# An antibody Fv against a bacterial mRNA interferase

The binder covered a surface of strands and adjoining loops on its target, an mRNA interferase from candidate-phyla bacteria. This surface combined a stretch rich in lysine and arginine, a hydrophobic patch, and a proline- and tyrosine-bearing loop flanked by polar side chains.

Target sequence: MNDFDSWNILKQKIHARSSAFGLYANSGDVWIASLGQNIGVEQNGKGINFARPVLIVSKFNSQMVWVVPLSTKQKKVDFYFNFVDPYKQPNSLILAQLRLISTKRLKRKIYKLPKNQLDDIKNRLKTYL

Starting Fv: VH: EVKLLESGPGLVQPSQTLSLTCTVSGFSLSEFEVSWVRQPPGKGLEWIAAIWLDGVKFYNSALKSRLSINRDTSKSQVFLKMNSLQTEDTAIYFCTRTSALYGAQYWGPGTMVTVSS VL: DIQMTQSPPSLSASLGDKVTITCQASQDVSKLFAWYQQKPGKAPRQLIRYASTLDLGTPSRFSGSGSGRDFSFSISNVASEDIASYYCLQTDDLYTFGAGTKLEIK

This is the structural model for those sequences.
């Protein structure tokens, strides 16, 4: 079974479950989320759960958030925001991969970024809009 | 300089309530998850409870009816209560800073709890 | 709940041997998986996180692999300081430790 077929099966399960984690999700949170198997350069999730850490940059309601994916690789590219996370590990945000997701895709909260760092990220995102 | 330190009563009697305290330093409880893990003498490790950075609480399903985890972020303390103690609850109790991505990297030295009449 | 099956429960090895410990999760946990060493009277020490990433200070003779349900941990060139118990941990759905593997040097 290829990754698109496997993701379609998981996607239907995710769609059918409740959005219980939406009440706990807030701007600045980093969550593991099922991003799925996507198209071209669009960010995919990894492993059988098609998952990747994401930063919630904006919360609109308990069901709908804007996220950017995290990467363990740091790059000197305009749309990478390199930082050191609260666990002292080098990370980056791939700002160009900003997207809407349903909070049904959220699996596990990991940490929260400091407000000043979140504000810097939001300001950088504004320069692309 | 992340440190965790457990404290507890040592010896308790069956049917009593266990109260444990984990005092942390080098990080804020409002920023990191903390878990309790126990180990009966000569046996393996058992995760028993966690409290998330935002205060959401989780429990081992087999023990859930007897457990309560709480915290005081201003005092850097996490608390565990376990009701209706039995001799099989005799164990070393550890607190540890846990994460789904980064595991349990920092541990306290543990505190021994003996449940005996 | 996720159950963890760790094997073997004990190992006896000679210095310089390669040993392998396995864990199987009852469901897919992707790479949310860690390995611990515990010496008698001490707290566990994390050796490996995210299935295969060595923690800072973990000797390179330790390795981990696997994803999904099946995970392996190996020690190449076993040394006397490796006498300990070893535990796996899944971190995807809360936390579940394996039952442990006691390593002895003969």
């Amino acid at each position: 079974m290829n990754d698109f077929d496997s993701w379609n099966i998981l996607k239907q399960k995710i769609h059918a479950r409740s959005s219980a984690f939406g009440l706990y999700a807030n701007s600045g949170d980093v969550w593991i989320a099922s991003l799925g198997q996507n198209i071209g350069v669009e960010q995919n999730g990894k492993g059988i759960n098609f998952a990747r850490p994401v930063l919630i940059v904006s919360k609109f309601n308990s069901q709908m958030v804007w996220v950017v994916p995290l990467s363990t690789k740091q790059k000197k590219v305009d749309f990478y925001f390199n930082f050191v996370d609260p666990y002292k590990q080098p990370n980056s945000l791939i700002l160009a991969q900003l997207r809407l997701i349903s909070t049904k895709r959220l699996k596990r909260k990991i940490y929260k970024l400091p407000k000043n760092q979140l504000d810097d990220i939001k300001n950088r995102l504004k320069t692309y809009l | 300089e992340v440190k965790l330190l457990e404290s507890g009563p040592g010896l308790v009697q069956p049917s009593q309530t266990l109260s444990l305290t984990c005092t942390v330093s080098g990080f804020s409880l409002s920023e990191f998850e903390v878990s309790w893990v126990r180990q009966p003498p000569g046996k393996g490790l058992e995760w028993i409870a966690a409290i998330w950075l935002d205060g959401v609480k989780f429990y081992n399903s087999a023990l859930k009816s007897r457990l309560s985890i709480n915290r005081d972020t201003s005092k850097s303390q996490v608390f565990l209560k376990m009701n209706s103690l039995q001799t099989e609850d005799t164990a070393i109790y550890f607190c540890t800073r846990t994460s789904a991505l980064y595991g349990a990297q920092y541990w306290g030295p543990g505190t021994m709890v003996t449940v005996s009449s | 709940d996720i159950q963890m099956t760790q094997s073997p429960p004990s190992l006896s090895a000679s210095l310089g041997d390669k040993v392998t410990i396995t864990c199987q999760a009852s469901q897919d946990v992707s790479k949310l998986f860690a390995w611990y060493q515990q010496k008698p009277g001490k707290a566990p020490r994390q050796l490996i996180r995210y299935a295969s990433t060595l923690d800072l200070g973990t000797p390179s003779r330790f390795s981990g692999s696997g994803s999904g349900r099946d995970f392996s941990f190996s020690i190449s060139n076993v040394a006397s300081e490796d006498i300990a118990s070893y535990y796996c941990l899944q971190t995807d759905d809360l936390y579940t430790f394996g039952a442990g593997t006691k390593l002895e040097i003969k």

All structures and binding effects here were computed rather than measured, and the predictions may be mistaken. Binder residues are labelled HC (heavy chain) or LC (light chain) and numbered sequentially along each chain, not by an antibody scheme. Each candidate was made from, and compared with, the best design up to that point, called the parent sequence.

## CDR-H1, CDR-H3 and the light-chain edge

All told, the variant combining HC E31D and HC Y102L was predicted to bind the target far more weakly. In the parent, HC Tyr102 in CDR-H3 hydrogen-bonded to target Asp85 and Asn91 and lay against Asp85, Tyr87 and Gln89, while HC Glu31 in CDR-H1 only grazed target Tyr111. The candidate could not be placed reliably on the target. Leucine lacks both ring and hydroxyl, which made Y102L the likelier cause, although the replacements were not separated. Neither was kept.

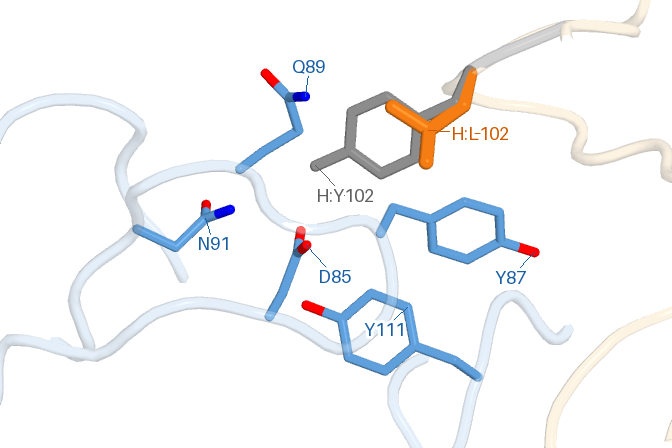
HC Y102L laid onto the parent's pose, with the old side chain gray, the new one orange, and target Asp85, Tyr87, Gln89, Asn91 and Tyr111 blue. Each close-up shows one of several predicted models, with close polar atoms joined by dashes; a bond that most other predictions lack is treated as absent in the text.

The computed verdict on LC V29I was essentially unchanged binding. Neither valine nor isoleucine at this CDR-L1 position touched the target consistently, so the extra carbon presumably had little to offer. A backbone hydrogen bond between LC Thr91 and target Arg108 disappeared without evident cost. The parent sequence stayed.

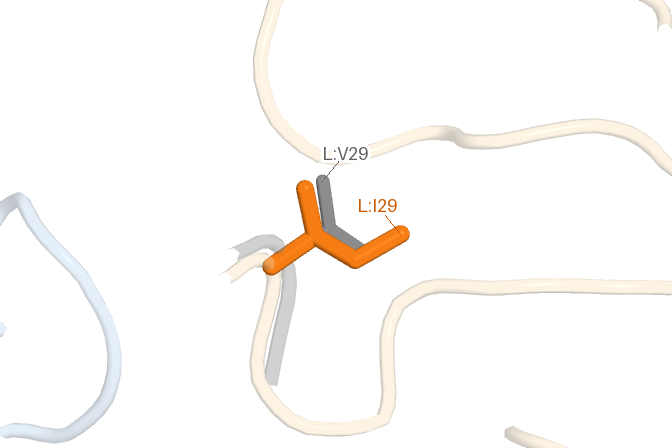
LC V29I, with the old binder laid onto the new pose and no target residue close enough to draw.

The LC K31N mutant was expected to bind more avidly than the parent sequence. Neither side chain at this CDR-L1 position held a lasting contact with the target. Elsewhere, LC Tyr50 settled against target Thr72, and LC Asp92 lost its salt bridge to target Lys107. Removing a positive charge may have suited a basic surface, but the contacts gave no direct explanation. K31N was carried forward.

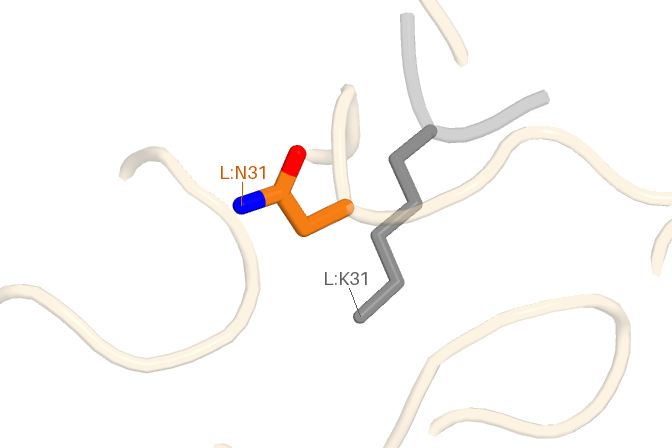
LC K31N, with no target residue close enough to draw.

## CDR-H2 and the basic strand

For predicted binding to the target, HC W52D was strongly beneficial. The tryptophan had rested against target Phe21, Trp31, Arg108 and Lys109, whereas the aspartate had no consistent partner. HC Phe58 gained packing against target Arg108, while contacts lapsed between HC Val56 and target Tyr24, LC Asp28 and target Ile48, and LC Asp92 and target Lys107. I inferred that a small acidic residue suited the nearby positive charges better than a bulky indole, despite touching less of the target. W52D joined the parent sequence.

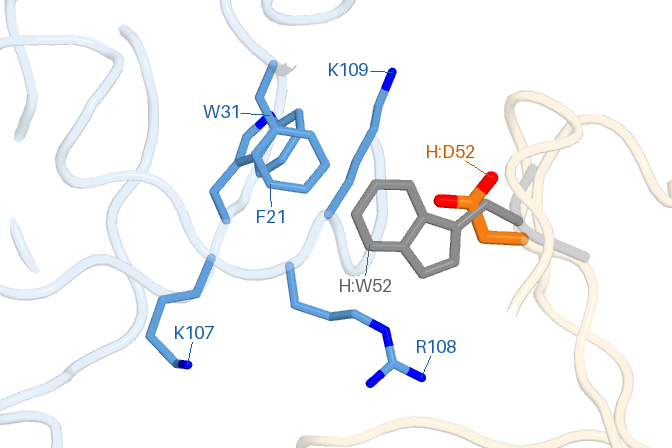
HC W52D with target Phe21, Trp31, Lys107, Arg108 and Lys109.

HC L53F appeared highly detrimental to modelled binding. Leucine had lain against target Lys109 and Tyr111; phenylalanine also reached Ile110 and Lys112, and HC Asp52 gained a salt bridge to target Lys109. However, HC Asp54 came close to the like charge of target Asp29, HC Phe58 left target Arg108, and HC Tyr102 lost its hydrogen bond to target Asn91. The larger ring seemed to win local packing by disturbing the wider fit, and it was dropped.

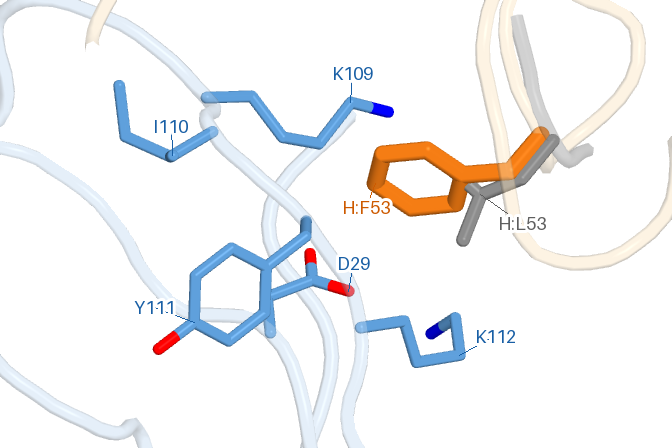
HC L53F, with the old binder laid onto the new pose, beside target Asp29 and Lys109 through Lys112.

## The light-chain loops

As I read the prediction, LC Q27W was a loss for binding. Glutamine and tryptophan both leaned on target Ile48 from CDR-L1, so the indole found no new partner. HC Val56 and HC Leu101 gained packing against target Tyr24 and Ile32, respectively, which left the decline unexplained by the contacts. Glutamine was retained.

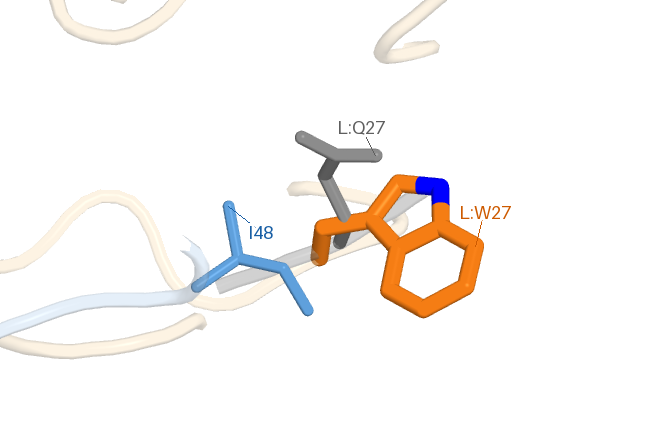
LC Q27W with target Ile48.

All told, the variant with LC D28P and LC L94F was predicted to bind about as well as its parent. In CDR-L1, the aspartate had touched target Gly47, while the proline made a backbone-to-backbone hydrogen bond with target Ile48. In CDR-L3, the leucine had only brushed target Arg108, whereas the phenylalanine packed against it, as did LC Tyr95. These contacts brought no net advantage, though opposing effects could have cancelled. Neither replacement was kept.

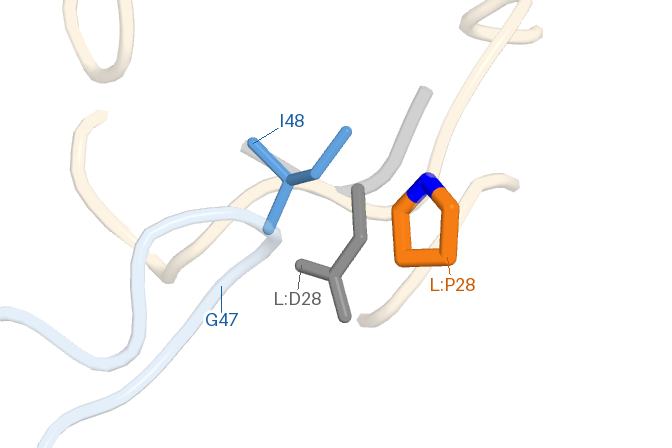
LC D28P with target Gly47 and Ile48.

## CDR-H3 and CDR-H1 at the hydrophobic patch and tyrosine loop

The computed verdict on HC L101F was sharply reduced binding. This CDR-H3 leucine had sat against target Pro53 and Ile110. Phenylalanine kept those partners and reached target Thr72, while LC Tyr50 lost its own contact with that threonine. The rigid ring was probably too large for the patch and displaced a neighbour. Leucine stayed.

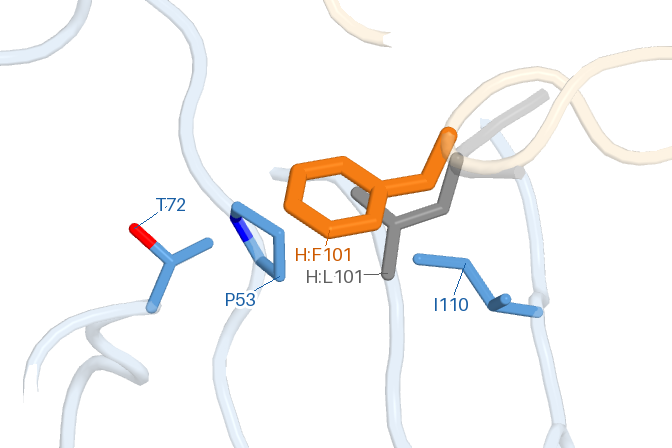
HC L101F with target Pro53, Thr72 and Ile110.

The mutant carrying HC F32K and HC Y102V was expected to bind far less avidly than the parent sequence. HC Phe32 in CDR-H1 had covered target Pro86 and Tyr87, while HC Tyr102 supplied packing and hydrogen bonds around the same loop. No dependable arrangement of the complex emerged, and the candidate was discarded. The blame could not be divided, but this was again the result when an aliphatic residue replaced HC Tyr102.

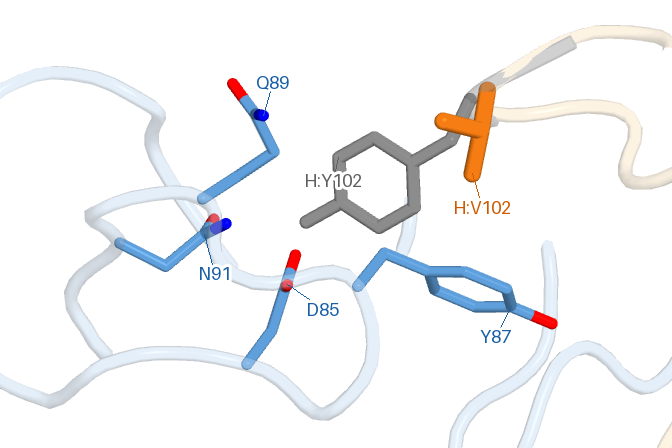
HC Y102V with target Asp85, Tyr87, Gln89 and Asn91.

For predicted binding, HC F32I alone was severely detrimental. Isoleucine still touched target Pro86 and Tyr87, but other contacts shifted. Among them, HC Asp52 gained a salt bridge to target Lys109, while HC Phe58 left target Arg108 and LC Asp28 left target Gly47. A flat aromatic face plausibly matched the proline and tyrosine rings better than a branched side chain did. The parent sequence stood.

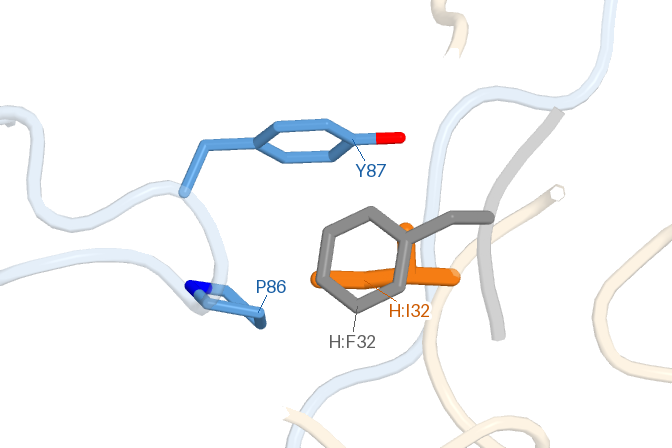
HC F32I with target Pro86 and Tyr87.

HC E33Y together with HC R97M appeared very damaging to modelled binding. HC Glu33 in CDR-H1 had formed a salt bridge with target Arg108, whereas tyrosine merely skimmed that residue and its surroundings. In CDR-H3, methionine packed against target Tyr87, which arginine had hardly reached, and HC Thr98 gained a backbone hydrogen bond to it. HC Phe58 again left target Arg108. The lost charge pair seemed the likeliest cause, though it was not isolated. Both replacements were rejected.

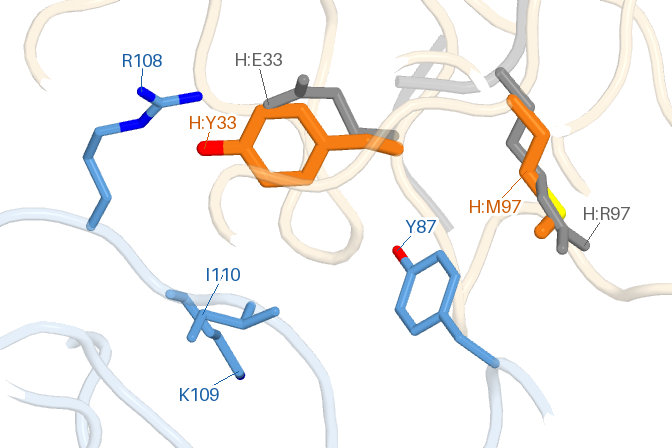
HC E33Y and HC R97M with target Tyr87, Arg108, Lys109 and Ile110.

## Across the heavy-chain loops

The way I saw it, HC D54G with HC T98S was a predicted gain for binding. In CDR-H2, the aspartate had packed against target Lys109 and formed a salt bridge with it; glycine instead made a backbone hydrogen bond to target Tyr24. HC Leu53 also gained contact with target Ile110. In CDR-H3, threonine and serine alike only grazed target Tyr87. Glycine may have let its loop settle more closely, but neither replacement could be credited alone. Both were carried forward.

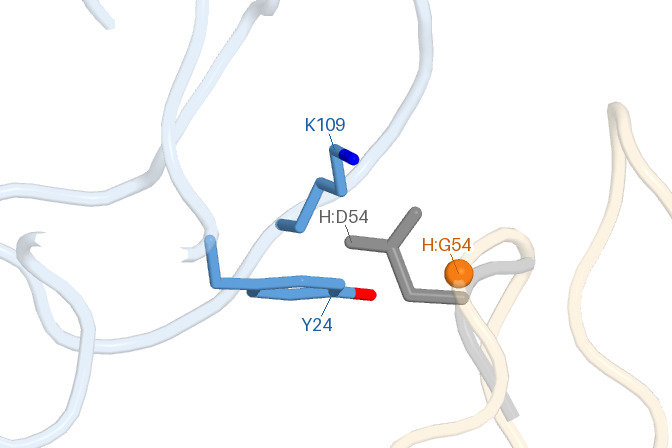
HC D54G with target Tyr24 and Lys109.

All told, the HC A100I and HC L101I variant bound more weakly in the prediction. HC Ile100 kept alanine's contact with target Arg108 and added target Ile32. HC Ile101 kept leucine's contact with target Ile110 but lost Pro53, and LC Tyr95 lost its hydrogen bond to target Arg108. Adjacent side chains branching close to the backbone may have fitted this part of CDR-H3 poorly. The pair was set aside.

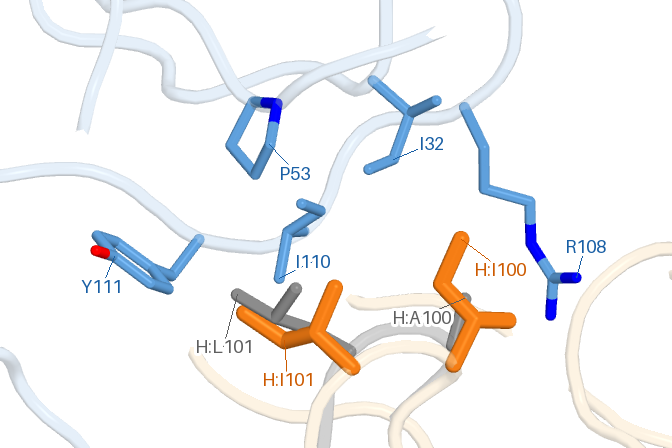
HC A100I and HC L101I with target Ile32, Pro53, Arg108, Ile110 and Tyr111.

The computed verdict on HC F32Y was little change in binding. Tyrosine preserved the packing against target Pro86 and Tyr87 and added a hydrogen bond to the backbone of that proline. This supported the idea that the ring was what mattered; the new bond may only have repaid the cost of taking the hydroxyl out of water. Phenylalanine remained.

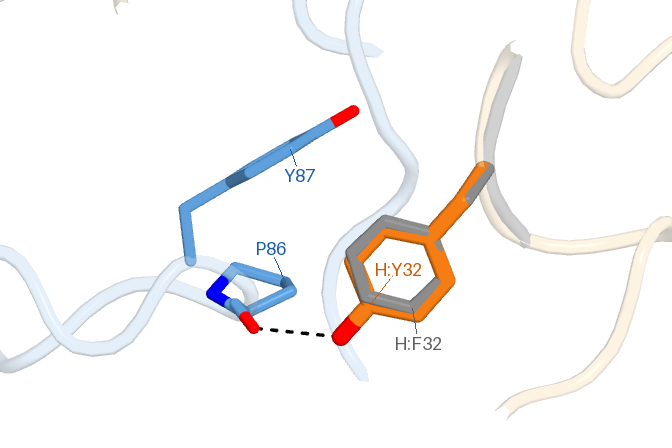
HC F32Y with target Pro86 and Tyr87.

## CDR-H2 beside target Tyr24

The HC D52T mutant was expected to bind much less avidly than the parent sequence. In this parent, HC Asp52 hydrogen-bonded to target Tyr24. Threonine made no persistent contact, and new packing between LC Tyr95 and target Arg108 did not compensate. Small size alone therefore seemed insufficient, pointing to the carboxylate's charge or hydrogen bonding. Aspartate was kept.

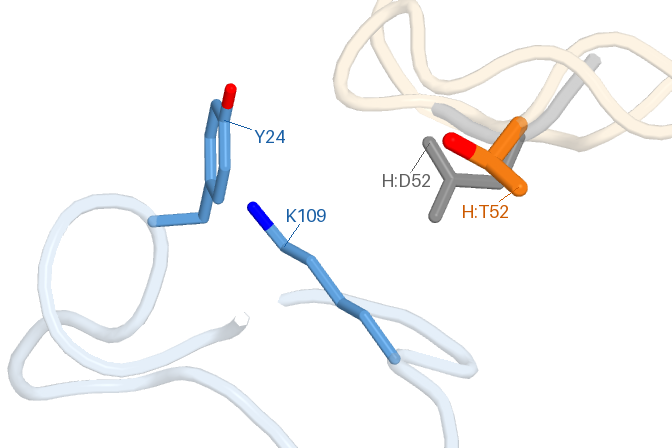
HC D52T with target Tyr24 and Lys109.

For modelled binding, HC G54R was strongly detrimental. Arginine lay against target Trp31 and Lys109, but glycine's backbone hydrogen bond to target Tyr24 was gone, as was the packing of HC Phe58 against target Arg108. A long cationic side chain beside a lysine probably brought both repulsion and crowding. Glycine stayed.

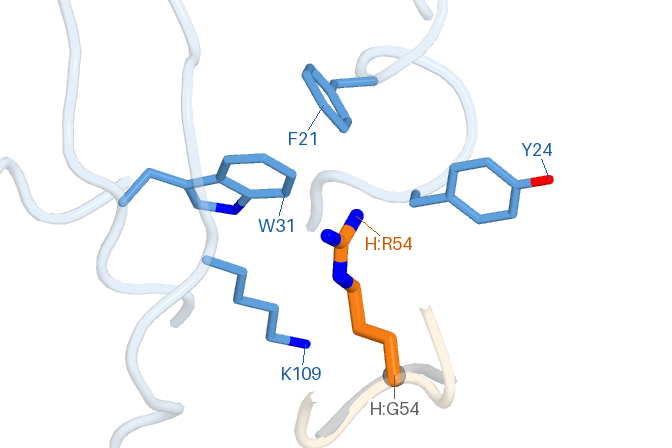
HC G54R with target Phe21, Tyr24, Trp31 and Lys109.

HC D52Y appeared highly detrimental to predicted binding. It removed the carboxylate that had bonded to target Tyr24, and the candidate could not be positioned with enough certainty to read new contacts. Together with the starting tryptophan, this suggested that large aromatic residues suited the position poorly. The replacement was not adopted.

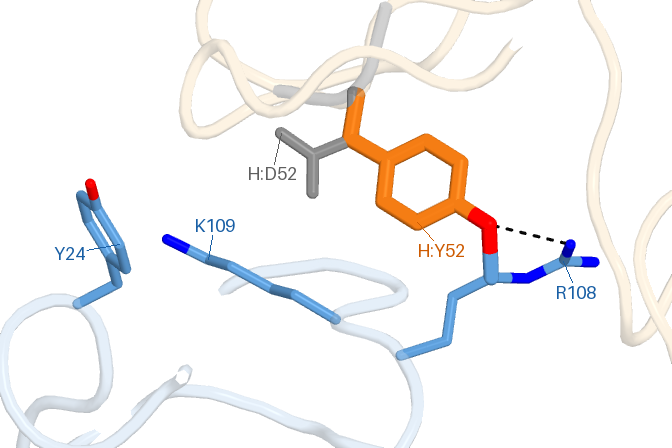
HC D52Y with target Tyr24, Arg108 and Lys109.

## The whole interface

The best design carried LC K31N with HC W52D, D54G and T98S. It was predicted to bind far better than the starting Fv, and its interface was modelled with confidence.

Final Fv: VH: EVKLLESGPGLVQPSQTLSLTCTVSGFSLSEFEVSWVRQPPGKGLEWIAAIDLGGVKFYNSALKSRLSINRDTSKSQVFLKMNSLQTEDTAIYFCTRSSALYGAQYWGPGTMVTVSS VL: DIQMTQSPPSLSASLGDKVTITCQASQDVSNLFAWYQQKPGKAPRQLIRYASTLDLGTPSRFSGSGSGRDFSFSISNVASEDIASYYCLQTDDLYTFGAGTKLEIK

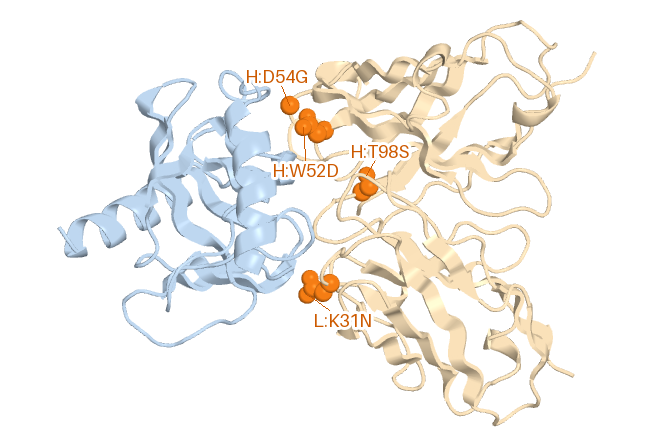
The final complex, with the target pale blue, the binder pale orange and the side chains that differ from the start as orange spheres.

The predictions favored an interface carried mainly by the heavy chain. Around target Pro86 and Tyr87, they preferred phenylalanine or tyrosine at HC position 32 and, judging from paired replacements, the ring and hydroxyl of HC Tyr102. Leucine suited HC position 101, against target Pro53 and Ile110, and HC position 53, along target Lys109 to Tyr111. Target Arg108 was held by a salt bridge from HC Glu33, packing from HC Phe58 and HC Ala100, and a hydrogen bond from LC Tyr95. Near target Tyr24, the preferred arrangement was aspartate at HC position 52 and glycine at HC position 54. The light-chain edge was more tolerant, though asparagine was favored over lysine at LC position 31, and glutamine over tryptophan at LC position 27.

The predictions argued against aromatic bulk at HC positions 52, 53 and 101, arginine at HC position 54, and giving up the carboxylate of HC Asp52 or, less certainly, HC Glu33. Larger side chains often touched more of this target while lowering predicted binding, so matching shape and charge was a better guide than adding contact.